Student: I have a 93-residue minibinder and its target, the flagellar protein FlbT from Methylobacterium.

The target sequence is: MALKLTIRPGETVYINGAEICNAGSGVSLVIKNHCRILRESEMIRESEATSPCSKMVFALQQIVLKENPFEELNELSRLAVQILQAMPSAAPQILEIQQLLSEKKTHVAFKKGKALMVLEAECFREAAAGRTTMG

The starting design is: DDEDEDEEEKERQKRKRRKQKRRFIINLMDDIKTLKKILKNYEEKKKKGKGKDKEKKPLIKAVKKLIKILEKIIKRLEKELKEEEEEEEEEEE

Folding the sequences together gives this model.
């Protein structure tokens, strides 16, 4: 299936492991076959991966980009267990991510991971609010 | 010869991937052990809840399915490693 990709000036995109930065004016490309692609704007930096769920998102973006992401899949499994120990209610979301990976739907798994990271942040804010009342 | 060097690099990457697969299998087995412990804990809390804890039922189901997914990954990796090992034995003959 063809993918239409518009790249703005200065925008970085990763395609099949190549880091491509548009040094000129905006361009529209059509990618006619399957590729491992991710926009830099969709990604988090490694320095931002400080919580278990954000570390899982970082691993997922590497899984999207790499041909043989064995180390990243191993890390993701370890993080999934860690997340379940800390946030048991996340079990359905963790299962969904692993199911999507088994179906090779890595982009969808990555987006589900980002949604889980948002839920984690909400849990931390609620926990912090409760702690301030315990004074 | 450039072709010999490319073939040597391909062989080195093949060995690296096999090592990564073996490590992944070991770690997945450990993850499954932990998940079974989590599952047992959920099942014990459900039994003590008396009035059926609706919150725990979908968690138990999800963890059971997750364990099955990891077990399938292990089986696939073990099959791949066995096939690669048999391929090497045939080449040595």
């Amino acid at each position: 299936m063809a993918l239409k990709l518009t790249i703005r000036p200065g925008e970085t995109v990763y395609i099949n492991g190549a880091e491509i930065c548009n040094a000129g004016s905006g361009v529209s490309l059509v990618i006619k076959n399957h590729c491992r692609i991710l926009r830099e704007s969709e990604m988090i930096r490694e320095s931002e991966a400080t919580s278990p769920c954000s570390k899982m998102v970082f691993a997922l973006q590497q899984i999207v980009l790499k041909e043989n992401p064995f180390e990243e899949l191993n890390e993701l499994s370890r993080l999934a267990v860690q997340i379940l120990q800390a946030m048991p209610s996340a079990a359905p979301q963790i299962l969904e991510i692993q199911q999507l990976l088994s179906e090779k739907k890595t982009h969808v798994a990555f987006k589900k991971g980002k949604a889980l990271m948002v839920l984690e942040a909400e849990c931390f804010r609620e926990a912090a609010a409760g702690r301030t009342t315990m004074g | 010869d450039d072709e010999d060097e490319d073939e040597e690099e391909k062989e080195r990457q093949k060995r690296k991937r096999r090592k990564q697969k073996r490590r992944f299998i070991i770690n997945l087995m450990d993850d499954i052990k932990t998940l079974k412990k989590i599952l047992k804990n959920y099942e014990e809390k459900k039994k003590k809840g008396k009035g059926k804890d609706k919150e725990k039922k979908p968690l138990i189901k999800a963890v059971k399915k997750l364990i099955k997914i990891l077990e399938k990954i292990i089986k696939r990796l073990e099959k791949e490693l066995k096939e690669e090992e048999e391929e090497e034995e045939e080449e040595e003959e």

How does it sit?

Tutor: Two binder helices lie against a mostly helical surface. Along the first, R17, Q20, K21, F24 and N27 meet target F70, E71, L73 and N74, while D31, T34, L35, I38 and Y42 continue across target S77, V81, Q85 and P88. On the second, L59, A62, K65, L66 and I69 cover the target's stretch from P88 to Q99. Nothing here has been made or tested, so all structures and binding effects are computed.

Student: How would K56→F change the binder's engagement with the target?

Tutor: It is predicted to strengthen engagement. Neither lysine nor phenylalanine keeps steady contact with the target from this spot on the second helix, so direct contacts don't explain the gain. Binder R23 acquires a salt bridge to target E71, perhaps through a shift in the fit. This variant becomes the running best.

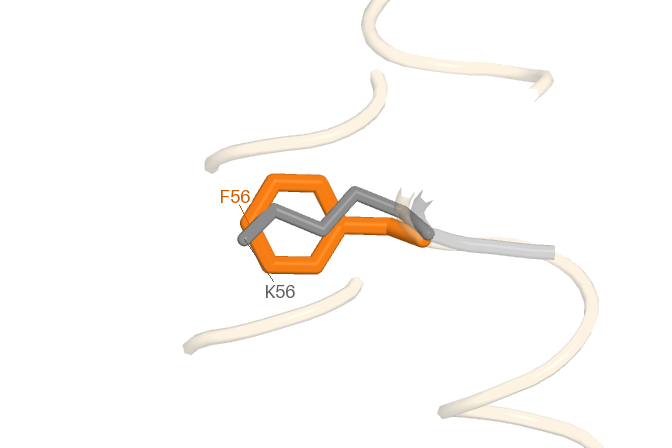
K56→F has no target residue near enough to draw; close-ups show the old side chain in gray, the new one in orange and target residues in blue. These views use one predicted model apiece and draw its polar contacts as dashes; the text counts only contacts that most of the models share.

Student: How does the L66→K variant fare against the running best?

Tutor: Far worse, by prediction. The leucine, on the second helix, rests against target Q98, and with lysine the complex has no reliable modelled arrangement. A charge is probably costly where a hydrophobic side chain fits between the proteins. L66 stays.

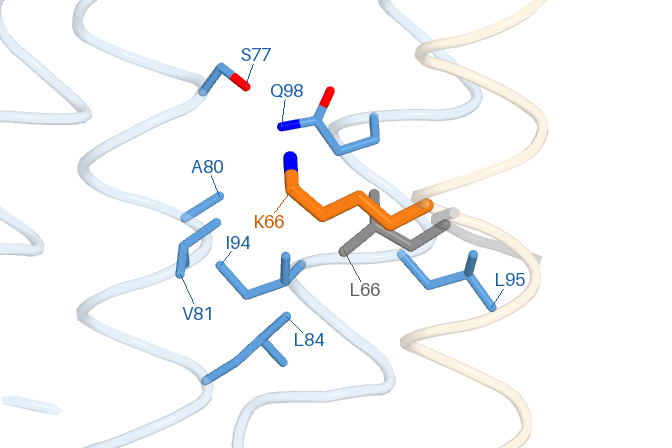
L66→K is shown with target residues including L84, I94, L95 and Q98.

Student: Is binding better after R23→I + A62→S, or not?

Tutor: Not better; predicted binding is about unchanged. On the first helix, isoleucine gives up the salt bridge to target E71 and only grazes target N74, while binder Q20 picks up a hydrogen bond to E71. Serine, small like alanine, still fits against target A91 and L95. The effects could offset each other, and neither substitution is kept.

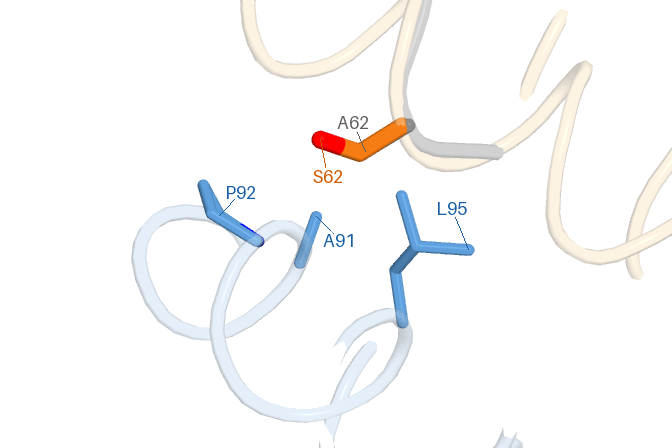
A62→S is shown with target A91, P92 and L95.

Student: Up, down, or flat: binding after N27→L?

Tutor: Sharply down, in the prediction. Asparagine both touches target N74 and hydrogen-bonds to it. Leucine is similar in size and keeps the touch, but its side chain cannot form that bond, which likely leaves a polar partner unsatisfied. Binder R17 also loses target F70. N27 stays.

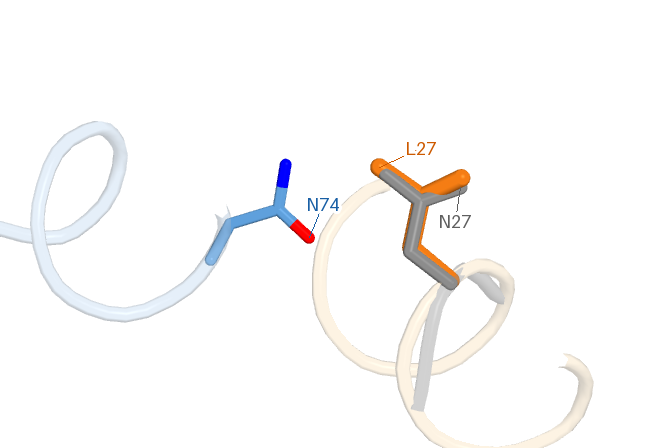
N27→L is shown with target N74.

Student: Is binding impaired by D31→S?

Tutor: No, it's predicted to be preserved. Aspartate, midway along the first helix, hydrogen-bonds to target S77 and lies against S77 and V81. The shorter serine only brushes those residues and target R78, so this hydrogen bond seems dispensable. With no gain, the running best stands.

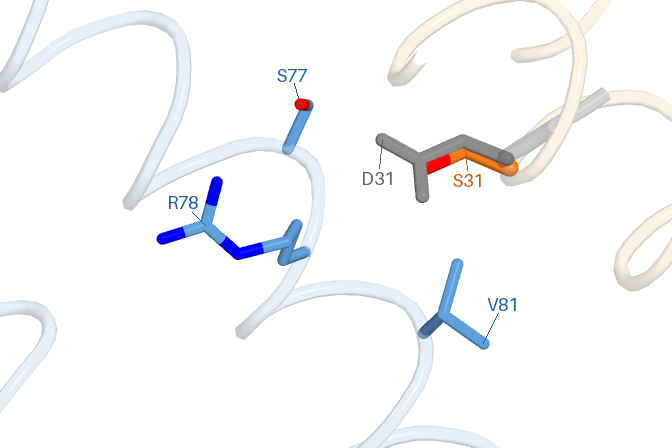
D31→S is shown with target S77, R78 and V81.

Student: What would F24→T do to engagement?

Tutor: It is expected to weaken it. The phenylalanine ring covers target L73 and N74. Threonine stays against N74 and adds a hydrogen bond to it, but loses L73. Elsewhere, binder D31 gains a hydrogen bond to the backbone of target R78, and binder R17 leaves target F70. The new bonds apparently cannot repay the lost hydrophobic contact, so F24 stays.

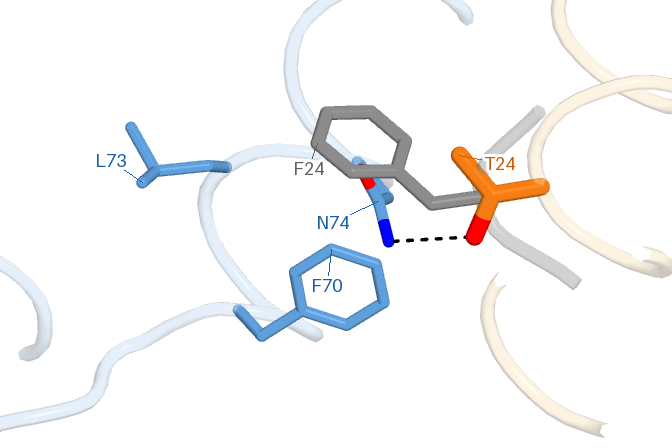
F24→T is shown with target F70, L73 and N74.

Student: How does A62→G compare with the running best?

Tutor: It fares much worse in the modelling. Alanine nestles against target A91 and L95, whereas the glycine variant has no dependable predicted placement. Glycine removes the side chain and makes a helix more flexible, and either could matter. Serine, tolerated earlier in a pair, at least keeps the side-chain carbon. A62 stays.

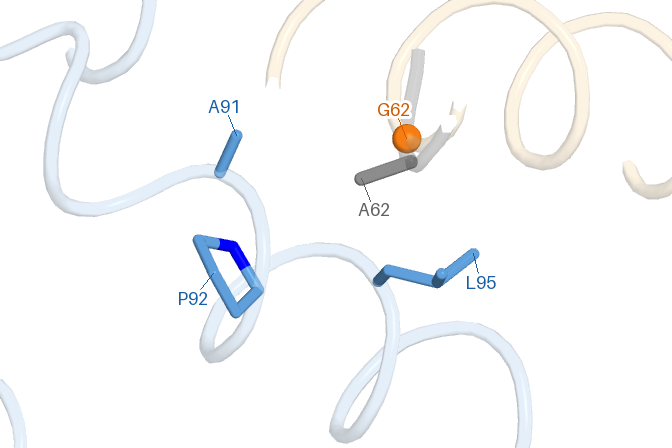
A62→G is shown with target A91, P92 and L95.

Student: Does binding improve after R17→I + D31→H, or not?

Tutor: Yes, predicted binding is better. Isoleucine keeps arginine's contact with target F70, a natural partner for a hydrophobic side chain, and also reaches N68 in a target loop. Histidine retains aspartate's hydrogen bond to target S77 and its contacts with S77 and V81, and its ring also lies against target R78.

Elsewhere, binder Q20 hydrogen-bonds to target E71 as R23's salt bridge disappears, and binder Y42 hydrogen-bonds to the backbone of target L84. Broader coverage may be the reason, but neither substitution can be credited alone. Both join K56→F in the running best.

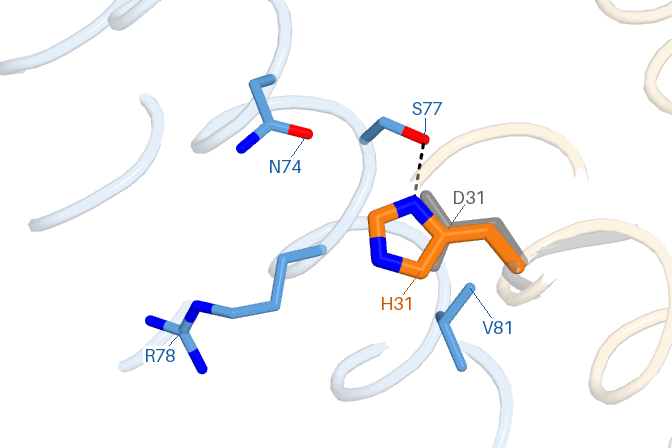
D31→H is shown with target N74, S77, R78 and V81.

Student: Is binding up, down, or flat after A62→R + L70→V?

Tutor: Down, as computed. Arginine keeps alanine's contacts with target A91 and L95 and adds P92. Farther along the second helix, valine loses leucine's faint contact with target S77 and Q98. Binder I17 and Q20 also let go of target F70 and E71 respectively, with Q20 moving onto F70. A bulky, charged residue may disturb the fit, but the valine could equally be responsible. Neither is kept.

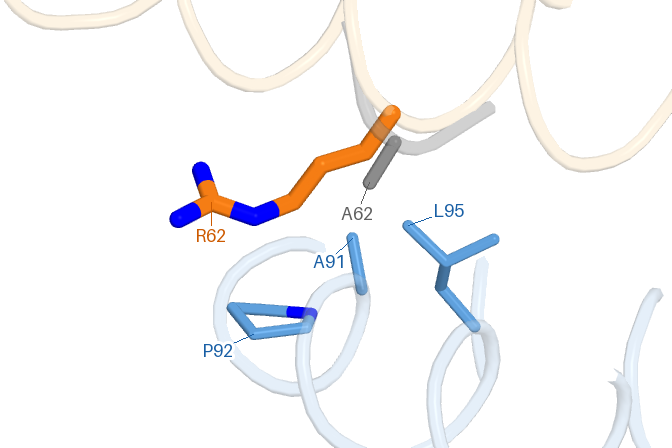
A62→R is shown with target A91, P92 and L95.

Student: Does L59→Y impair binding?

Tutor: No, modelled binding holds steady. This second-helix leucine touches target P88, S89, A91 and P92. Tyrosine keeps all but A91, and aromatic rings generally sit well against prolines. Binder F56 now reaches target P88, while binder I69 loses target Q99. It looks like an even trade, and L59 stays.

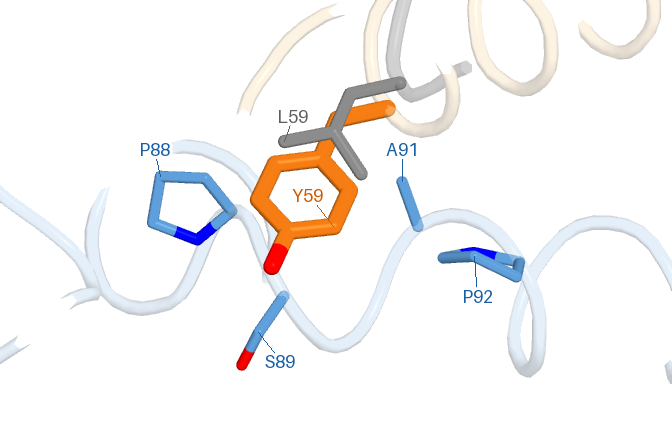
L59→Y is shown with target P88, S89, A91 and P92.

Student: How would engagement change with K21→I?

Tutor: Predicted engagement is essentially unchanged. Either residue leans on target F70 from the first helix, suggesting that lysine's carbon chain already supplies what isoleucine offers. Binder L70 settles against target Q98, and binder I69 loses target Q99. The substitution isn't kept.

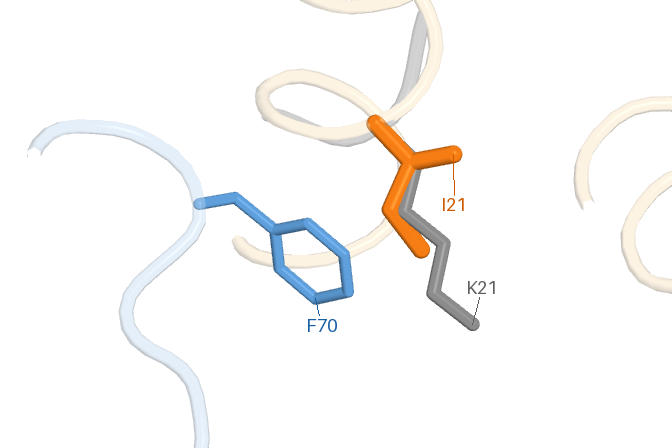
K21→I is shown with target F70.

Student: Could you describe how N27→D + L59→Y fares against the running best?

Tutor: About equally, by prediction. Aspartate preserves asparagine's contact and hydrogen bond with target N74. Tyrosine behaves as it does alone, covering target P88, S89 and P92 but not A91, with the same shifts at binder F56 and I69. Since tyrosine alone is neutral, aspartate appears tolerated too. Set beside leucine at 27, that suggests the hydrogen bond is what counts. Neither substitution is carried forward.

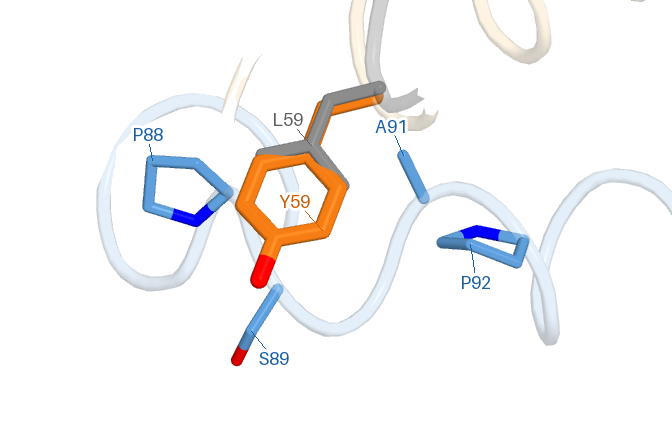
L59→Y is shown with target P88, S89, A91 and P92.

Student: With I17 and H31 in place, is binding better after L66→K, or not?

Tutor: Not. It's predicted to be far worse. This time lysine replaces leucine's packing against target Q98 with a hydrogen bond to it, and binder I69 loses target Q99. That bond probably cannot pay for placing a charge near the target's hydrophobic L84, I94 and L95. L66 stays.

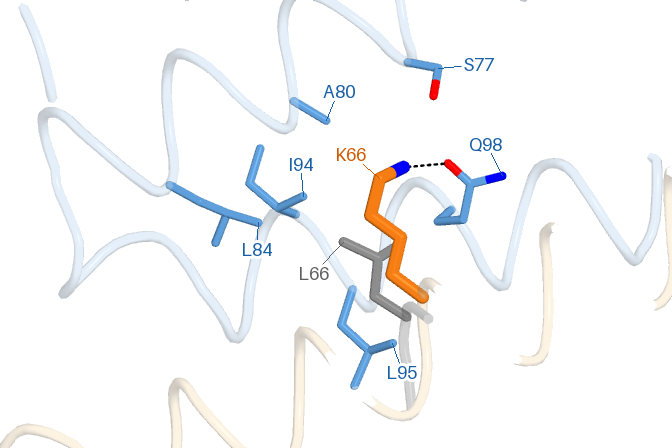
L66→K is shown with target residues including L84, I94, L95 and Q98.

Student: Up, down, or flat after T34→A?

Tutor: Predicted binding is flat. Alanine touches target V81 from the first helix just as threonine does, so the hydroxyl seems unnecessary. Binder I38 gains target V81 and binder F56 gains target P88, while binder Q20 takes over from I17 against target F70 and packs less against E71. The running best stands.

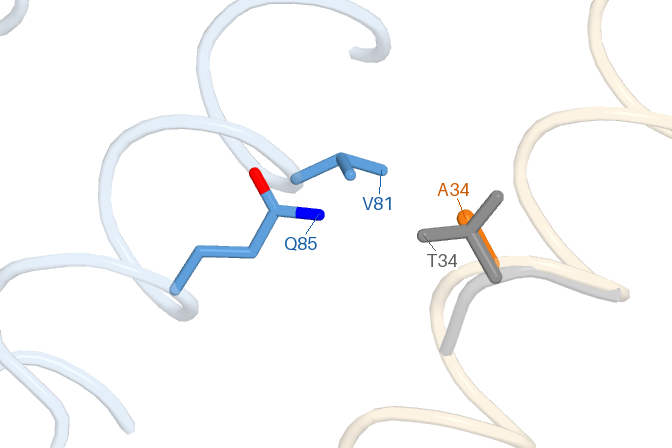
T34→A is shown with target V81 and Q85.

Student: Is binding impaired by L70→Y?

Tutor: No, it's expected to stay about the same. Where leucine only skims target S77 and Q98, tyrosine presses against both and hydrogen-bonds to Q98. Binder H31 also bonds to the backbone of target R78. However, binder Y42 loses its bond to the backbone of target L84, and binder L59 loses target S89 and A91. Gains in one region may be paid for in another. L70 stays.

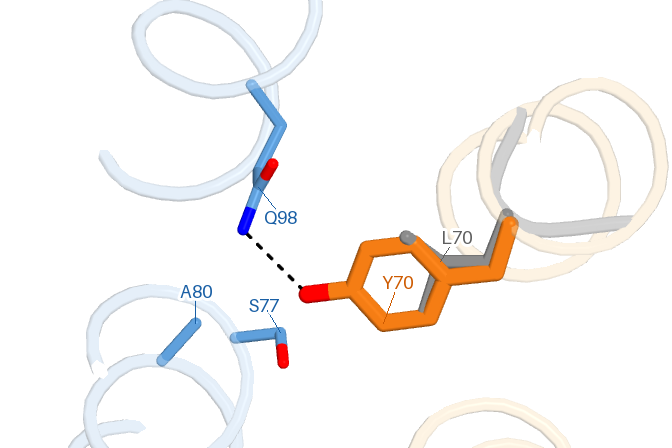
L70→Y is shown with target S77, A80 and Q98.

Student: How would K65→Y + I73→Q affect engagement?

Tutor: They are predicted to weaken it greatly. Both sit on the second helix. Tyrosine lies against target L95 as lysine does, and glutamine loses isoleucine's slight contact with target Q98. Binder Q20 abandons target E71, hydrogen bond included, and displaces binder I17 from target F70. The local contacts hardly explain so large a drop, and the blame cannot be divided. Neither is kept.

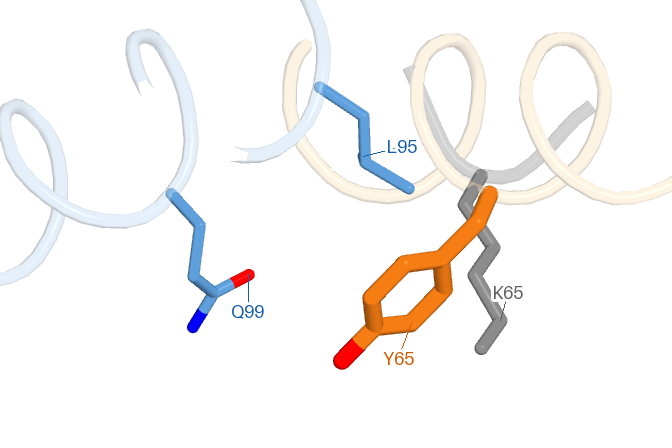
K65→Y is shown with target L95 and Q99.

Student: And how does D6→T fare against the running best?

Tutor: About equally in the prediction. Near the start of the first helix, neither aspartate nor threonine has lasting contact with the target, so little change is plausible. D6 stays.

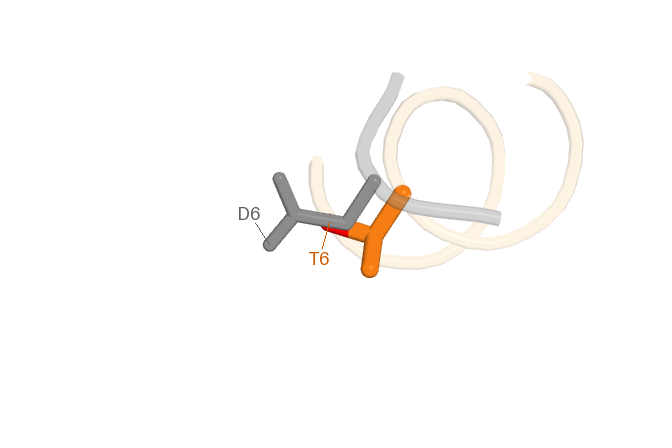
D6→T is shown with no target residue close enough to draw.

Student: Which design comes out best overall?

Tutor: The one carrying R17→I + D31→H + K56→F. Its predicted binding is better than the starting design's, and its interface is modelled with confidence.

Its sequence is: DDEDEDEEEKERQKRKIRKQKRRFIINLMDHIKTLKKILKNYEEKKKKGKGKDKEFKPLIKAVKKLIKILEKIIKRLEKELKEEEEEEEEEEE

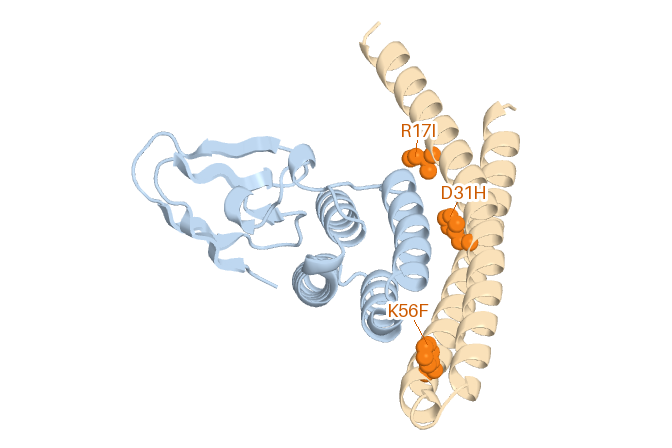
The whole final complex has the target in pale blue, the binder in pale orange and the side chains that differ from the start as orange spheres.

Student: So what does this target want from a binder?

Tutor: On the binder's first helix, the predictions favor a large hydrophobic residue at 24 against target L73, and a hydrogen-bonding asparagine or aspartate at 27 facing target N74. They favor I17 and H31 as a pair, covering target N68 and F70 and target S77, R78 and V81. On the second helix, they favor leucine at 66 by target Q98, a small residue at 62 against target A91 and L95, and leucine or tyrosine at 59 over the target's prolines. F56 is favored too, for unclear reasons.

Binder positions 6, 21 and 34 tolerate the alternatives tried, and 70 accepts tyrosine. The predictions argue against lysine at 66, glycine at 62, leucine at 27 and threonine at 24, and against the pairs A62→R + L70→V and K65→Y + I73→Q. Above all, they favor keeping the hydrophobic contacts at 24 and 66 over exchanging them for hydrogen bonds.